Designing a minibinder against the sporulation protein SsgA

SsgA is a small protein involved in sporulation in Streptomyces and related bacteria. The site considered here spans a set of strands, the loops beside them and a helical stretch near the C-terminus. It offers patches of leucine, methionine, valine and aromatic side chains, with acidic residues scattered among them.

Target sequence: MERPVSVVEHELELNLVLSPEHSVPVPARLSYGSHDPYAVYVTFHLDTGNPVTWVFARELLVEGTFRPCGQGDVRIWPTRSGRRSVLCLALSSPAGDALLEAPLPAVAAWLERAHRLVPPGSEMSTLDMDGSLAELLA

The binder is a 76-residue miniprotein with four helices.

Starting sequence: SRLERRRREYVEELRELQREYPEEFEEFRRYRRRGGRGRLSERTERVIKRAPLVRILLKNVLRLGESGEAFFEALR

Co-folded model of the target and the binder:
Amino acid sequence: MERPVSVVEHELELNLVLSPEHSVPVPARLSYGSHDPYAVYVTFHLDTGNPVTWVFARELLVEGTFRPCGQGDVRIWPTRSGRRSVLCLALSSPAGDALLEAPLPAVAAWLERAHRLVPPGSEMSTLDMDGSLAELLA
Amino acid sequence: SRLERRRREYVEELRELQREYPEEFEEFRRYRRRGGRGRLSERTERVIKRAPLVRILLKNVLRLGESGEAFFEALR
């Protein structure tokens, strides 16, 4: 059923750039749920322990597929790697920095699914504020 | 640390938002109980919209604090 809580997910492989000469593949999952309509979740599955999740504003990630943008410690921009279009994500923290590359067409297609689930401008009708605030503030 | 300071600031912003705008949060709760039917006032939309944006920033700070060290250690 699509009505109670609807989620669109996509599994893909990111390229984690460690240096100009060294990159490793990282399995990841993109997740978007109607209960948290302003956010998209990217979960990285590294070999070493628990999965790591980063959260982006949905419309920031959308903008990043078209032009360079950023918010806080996140920078996003489209580029090309050979003949392939890639979406770059630069993540910064006191523990370090990471540069990830994602297949741009796959991310864009998934974002279109998220837009169909909750069109821009309709986010308030599906937002679950109380559940999310209680979890974060507990 | 800088990360801990940002976390506290975002948490405080969310708490202050709920305290400062109780009528707007009540209007939003009624709107949600109606299944999202009808209209929210312009003021309530503006106020409520602030919370999910701060939540995104807070969620990233929490996740970096919980698993950021392990994430970047695995990259070495």

All structures and effects described here come from computation, not from experiment. Each candidate adds mutations to the template, meaning the best design so far, and is compared with it. Mutations always refer to the binder.

In the starting model, the binder's first two helices lie mainly against the target's C-terminal stretch, from Met124 to Leu137. Helix 3 runs between that stretch and the strand carrying target Val55, while helix 4 reaches target Leu46, Val52 and the region from Ser93 to Ala98.

1. A51D+L58A is expected to lower affinity for the target sharply. In the template, these helix 3 residues both meet nonpolar partners: Ala51 rests on target Met129, and Leu58 on target Leu136. The candidate yields no reliable bound structure, so the explanation is an inference. Placing a charge beside methionine and shortening a packed leucine could each be costly, and their effects cannot be separated here.

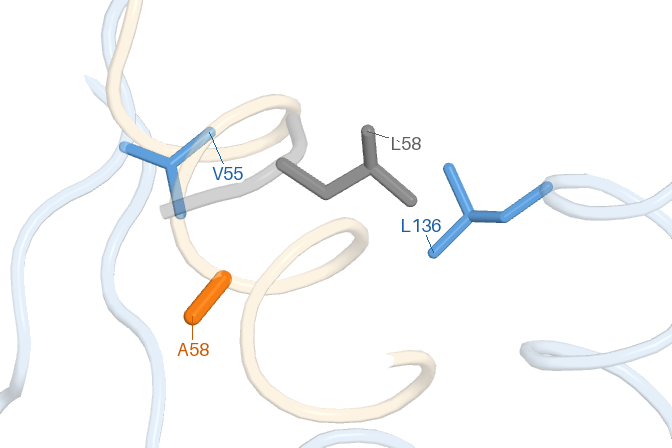
L58A overlaid on the template's pose near target Val55 and Leu136, with the old side chain in gray, the new one in orange and target residues in blue. Dashes in these pictures mark polar contacts in a single prediction; some don't hold up in repeat predictions, and the text doesn't count them.

2. With I56V in place, the binder plausibly binds the target worse, according to the prediction. Binder Ile56, in helix 3, nestles against target Ala39, Val55, Phe56 and Ala57. Valine keeps the branched shape but is one carbon smaller. Its placement is uncertain, but a penalty for so modest a change suggests that this patch needs the full reach of isoleucine.

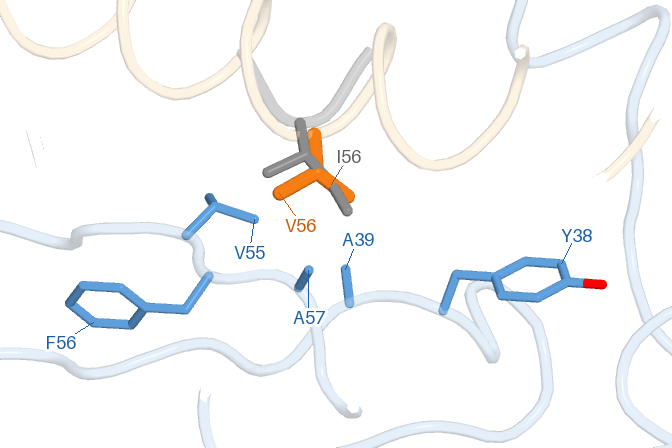
I56V among target Tyr38, Ala39, Val55, Phe56 and Ala57.

3. For L3V+I56V, the computed result is a loss of binding relative to the template. The same trim at position 56 now comes with a shorter side chain in helix 1, where binder Leu3 touches target Pro94. The new contacts cannot be assigned with confidence. Since I56V is unfavorable alone, this says little about L3V.

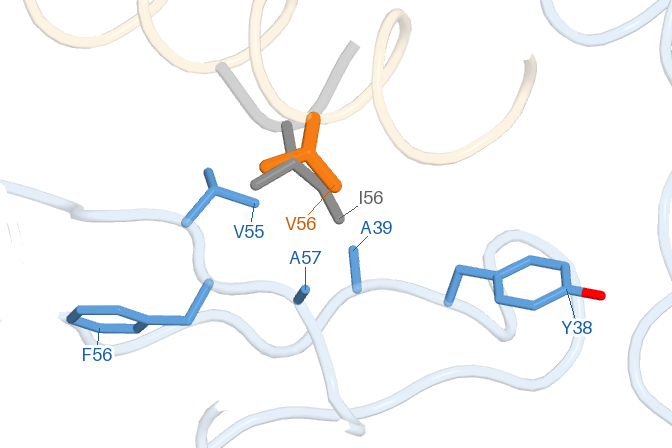
The I56V mutation of this pair, with target Ala39, Val55, Phe56 and Ala57.

4. R55H+N60W is likely a major setback. Binder Arg55 forms a salt bridge with target Asp36, hydrogen bonds to Ser132 and lies against Leu133 and Leu136. Binder Asn60, further along helix 3, hydrogen bonds to the backbone of target Val55. Histidine is shorter than arginine and mostly neutral, while tryptophan puts a large ring system in place of a small amide. Without a dependable model of the complex, either change could be responsible.

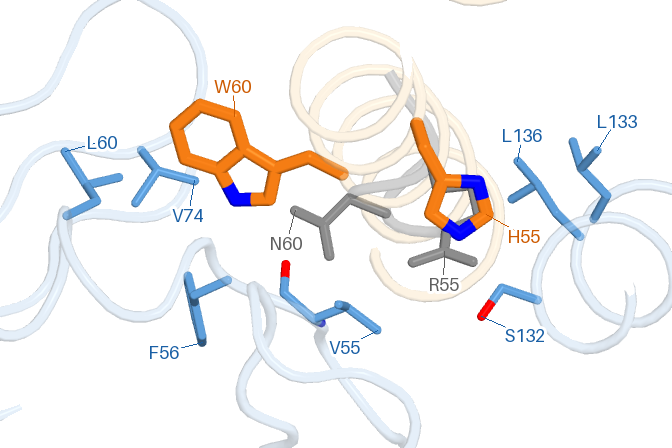
R55H+N60W with target Val55, Phe56, Ser132, Leu133 and Leu136.

5. F72Y appears to have essentially no effect on predicted binding. Binder Phe72, in helix 4, lies across target Ser93 and the run from Ala95 to Ala98. Tyrosine adds only a hydroxyl, yet it holds no lasting contact with the target, while binder Asn60 picks up packing against target Trp54. That gain might offset the loss, though the contacts do not fully explain the tie. The template keeps phenylalanine.

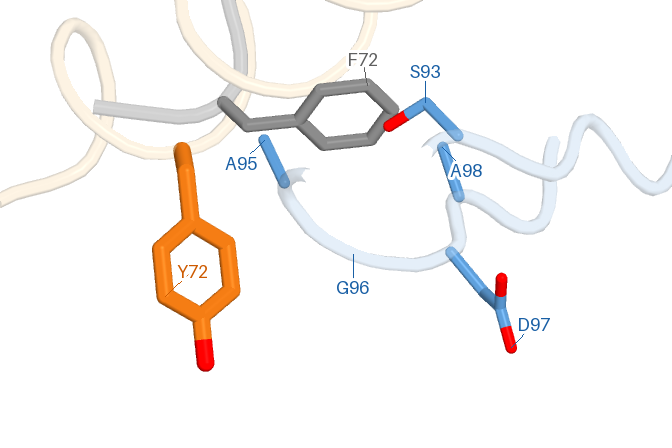
F72Y beside target Ser93, Ala95, Gly96, Asp97 and Ala98.

6. All told, the A51S+L57K variant is predicted to bind more weakly. Serine brings a hydroxyl to the position facing target Met129, and lysine puts a positive charge where binder Leu57 leans on target Gln71. How this candidate docks is unclear. Both polar replacements of binder Ala51 belong to losing pairs, which hints at a nonpolar preference without isolating it.

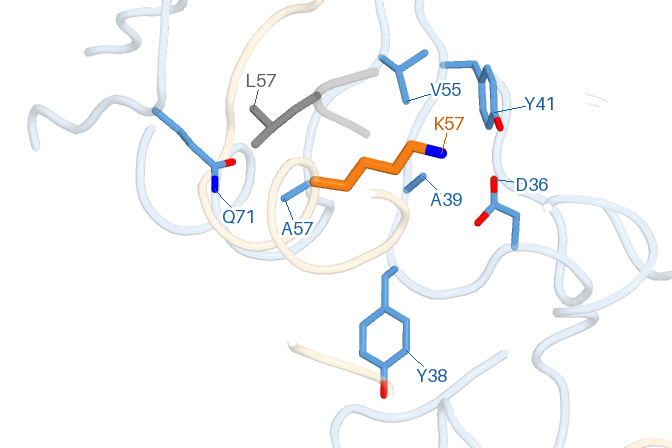
L57K superimposed on the template's pose, with target Tyr38, Ala57 and Gln71 among the residues drawn.

7. N60W+A70N is expected to reduce affinity greatly. Binder Ala70, in helix 4, has no persistent target contact, whereas Asn60 bonds to the backbone of target Val55. No trustworthy arrangement emerges for the candidate. With tryptophan at position 60 now in two large losses, a reasonable suspicion is that it sacrifices the hydrogen bond and crowds the strand, although A70N may also contribute.

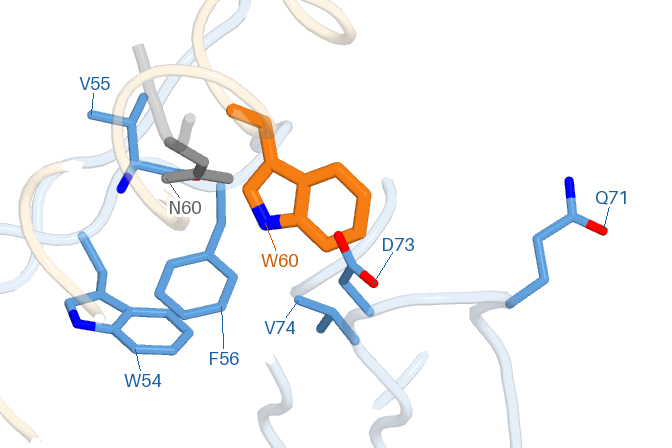
N60W near target Trp54, Val55, Phe56, Asp73 and Val74.

8. With R2Y+R29T, the modelled binder plausibly holds the target less well. Both arginines are peripheral: binder Arg2 in helix 1 grazes target Pro94, and binder Arg29 in helix 2 just reaches target Asp130. Removing two positive charges could weaken attraction to an acidic target. Still, such faint contacts explain little, and the candidate's own pose is unresolved.

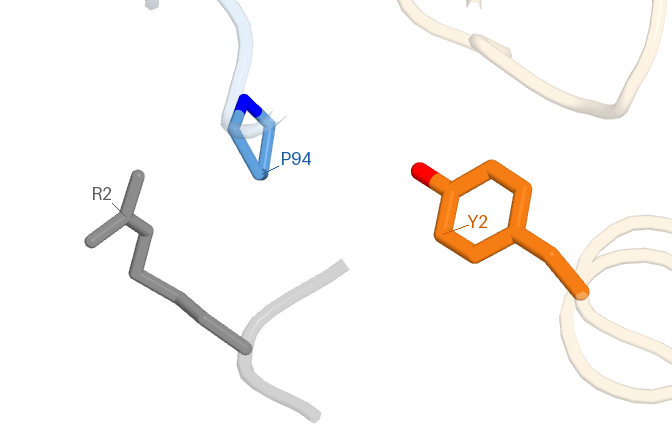
R2Y laid onto the template's pose beside target Pro94.

9. For F71L, predicted binding falls below that of the template. Binder Phe71, in helix 4, covers target Leu46 and Val52. Leucine is also hydrophobic, but it is smaller and lacks the broad, flat ring. Its contacts are uncertain, but the result suggests that this patch rewards size and shape as well as greasiness.

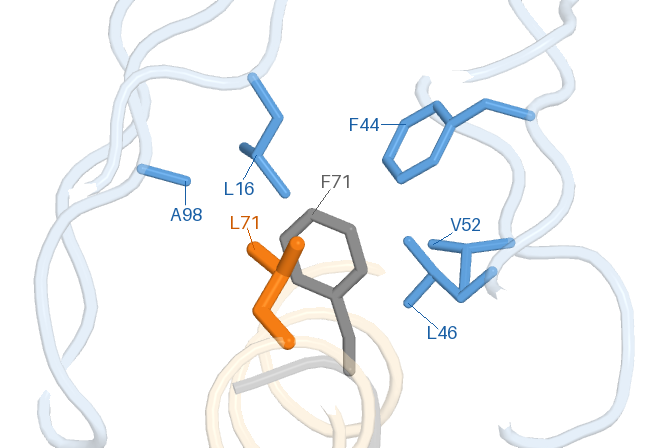
F71L with target Leu16, Phe44, Leu46, Val52 and Ala98.

10. I56A+S67A is likely a step backward. Alanine removes most of the binder side chain that meets target Ala39, Val55, Phe56 and Ala57, while binder Ser67 in helix 4 only brushes target Val52. There is no firm structure to inspect, but an underfilled patch at position 56 would agree with the I56V result. The starting design remains the template.

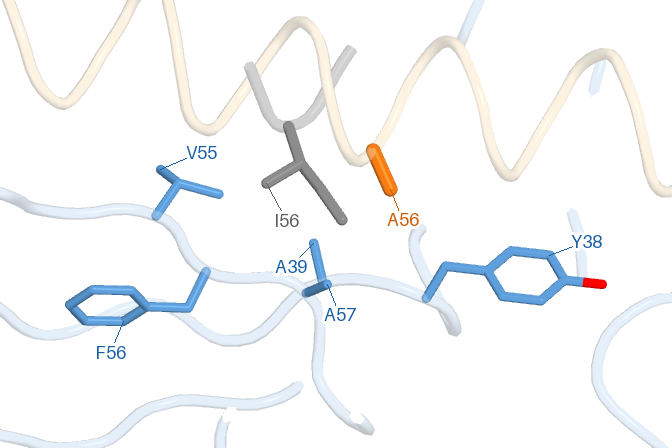
I56A facing target Tyr38, Ala39, Val55, Phe56 and Ala57.

11. L57E+K59R appears to improve computed binding. Binder Glu57 keeps leucine's contact with target Gln71 and adds a hydrogen bond, which a carboxylate can accept from an amide. Binder Arg59 retains lysine's salt bridge to target Asp36, hydrogen bond to Tyr41 and packing on Val55, but gives up the contact with Leu136. The new hydrogen bond is a possible source of the gain, as is arginine's broader charged group. Both mutations enter the template.

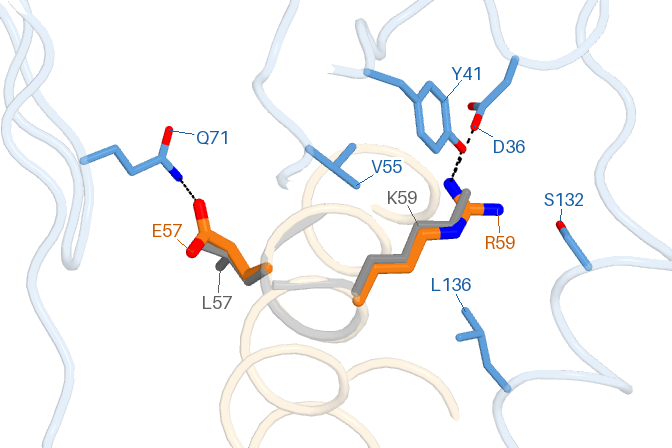
L57E+K59R with target Asp36, Tyr41, Val55, Gln71 and Leu136.

12. Overall, the R55A variant is predicted to bind much more strongly. Binder Arg55 surrenders its salt bridge to target Asp36 and its hydrogen bond to Ser132, leaving an alanine that scarcely reaches Leu136. Other contacts form, however: binder Arg59 adds a salt bridge to target Glu135, binder Ile48 meets target Met129, and binder Arg29 settles against target Asp130. Binder Glu57 loses its packing on target Gln71. One reading is that the long arginine, despite its attractive contacts, hinders a better fit along the target's C-terminal helix. R55A is carried forward.

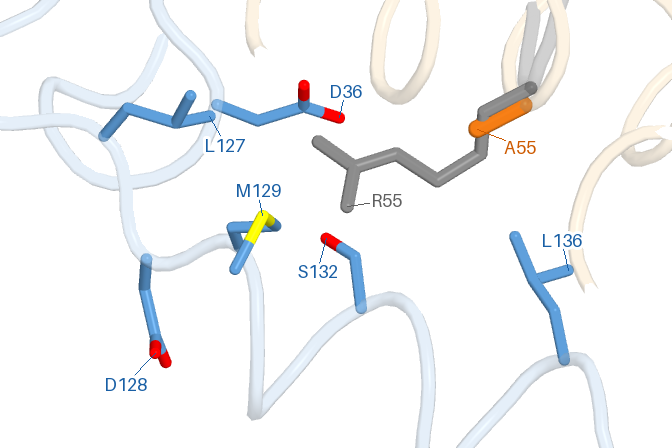
R55A near target Asp36, Met129, Ser132 and Leu136.

13. R37S+N60F is expected to lower affinity. Binder position 37 sits in a loop and makes no stable target contact with either side chain. Binder Phe60 finds new packing against target Asp73, Val74 and Leu91, but loses asparagine's contact and backbone hydrogen bond with target Val55. Together with the tryptophan candidates, this suggests that aromatic bulk is a poor trade for that bond, though position 60 is never changed alone.

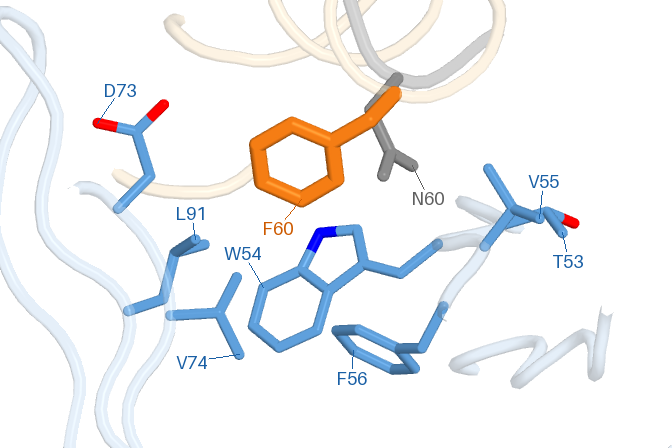
N60F with target Val55, Asp73, Val74 and Leu91.

14. With R2E+R63N in place, the binder plausibly binds better in the prediction. Binder Glu2 rests against target Pro94, where the template's arginine has no consistent contact. In helix 3, Asn63 preserves the packing on target Thr53 and adds a hydrogen bond to its backbone. A short amide seems well suited to this strand, much as at binder position 60, but the credit belongs to the pair. Both mutations join the template.

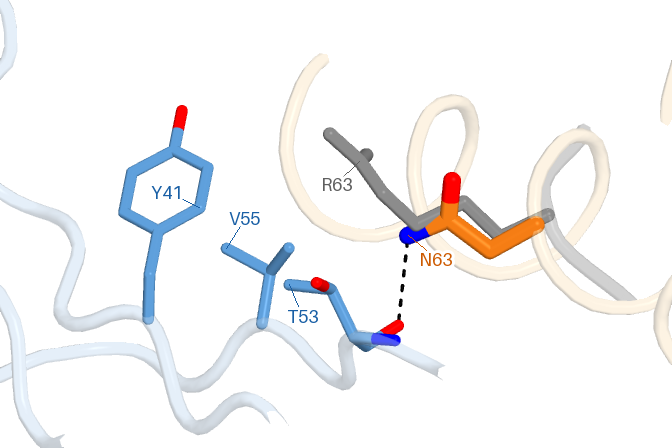
R63N beside target Tyr41, Thr53 and Val55.

15. For A55R+R59K, the result is a large loss in predicted binding. Both positions return to their starting residues. Binder Arg55 regains its salt bridge with target Asp36 and packs against Ser132 and Leu136. Binder Lys59 still touches target Tyr41 and Val55, but lacks arginine's salt bridges to Asp36 and Glu135, its hydrogen bond to Tyr41 and its contact with Leu136. Binder Ile48 also leaves target Met129, and new packing elsewhere, including binder Pro52 on that methionine, does not compensate. The two positive side chains may be competing for one acidic region.

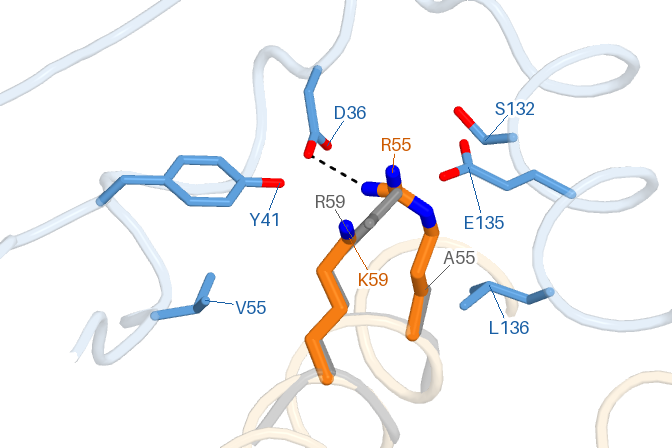
A55R+R59K with target Asp36, Tyr41, Ser132, Glu135 and Leu136.

16. A55R+I56V is likely a severe setback. Binder Arg55 again pairs with target Asp36, while binder Arg29 loses its packing on target Asp130. Binder Val56 keeps target Ala39, Val55 and Phe56 but no longer reaches Ala57, which supports the idea that valine is too short. Because the binder retains Arg59 here, that residue is evidently not enough to rescue this pair, and both changes probably add to the loss.

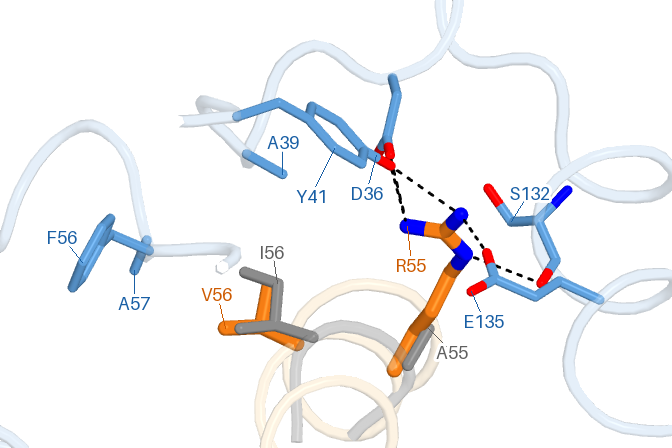
A55R+I56V with target Asp36, Ala39, Phe56, Ala57 and Ser132.

17. F28S+L62N appears to impair modelled binding greatly. Binder Phe28, in helix 2, spans target Met124, Leu127 and Met129, whereas serine only skims Met129. In helix 3, Asn62 loses leucine's faint contact with target Leu136. The whole binder shifts: helix 1 gains contacts with target Leu136 and the backbone of Leu137, but binder Leu3, Arg6 and Val11 part from target Pro94, Asp73 and Leu137, respectively. Loss of an aromatic anchor is a plausible cause, although L62N could also disturb the binder's own packing.

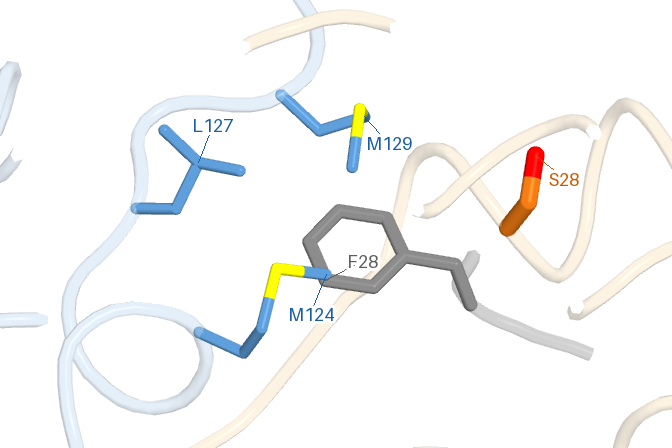
F28S facing target Met124, Leu127 and Met129.

The best design overall is candidate 14, which carries R2E+R55A+L57E+K59R+R63N. It is predicted to bind far better than the starting design, and its interface is modelled with confidence.

Final sequence: SELERRRREYVEELRELQREYPEEFEEFRRYRRRGGRGRLSERTERVIKRAPLVAIELRNVLNLGESGEAFFEALR

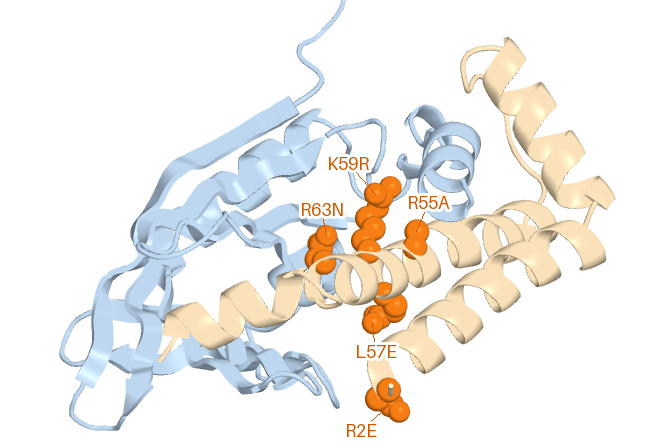
The final complex, with the target in pale blue, the binder in pale orange and the side chains that differ from the start as orange spheres.

What does SsgA want from a binder? The predictions favor full-sized hydrophobic side chains on its nonpolar patches. Binder Ile56 fits against target Ala39 and Val55 through Ala57, binder Phe71 covers target Phe44, Leu46 and Val52, and binder Phe28 sits on target Met124, Leu127 and Met129. Single mutations support the first two choices. Paired mutations support Phe28, along with nonpolar residues at binder positions 51 and 58.

Around those patches, the predictions favor well-placed polar groups on helix 3. Binder Asn60 and Asn63 bond to the backbone of target Val55 and Thr53, and binder Arg59 links target Asp36, Tyr41 and Glu135. Glutamates at binder positions 2 and 57 also belong to favorable pairs. With Arg59 present, position 55 does far better as a small alanine than as an arginine, even though that arginine makes a salt bridge of its own.

The changes to avoid, on these predictions, are shrinking the hydrophobic anchors, putting polar groups against target Met129, replacing binder Asn60 with an aromatic ring and restoring arginine at binder position 55.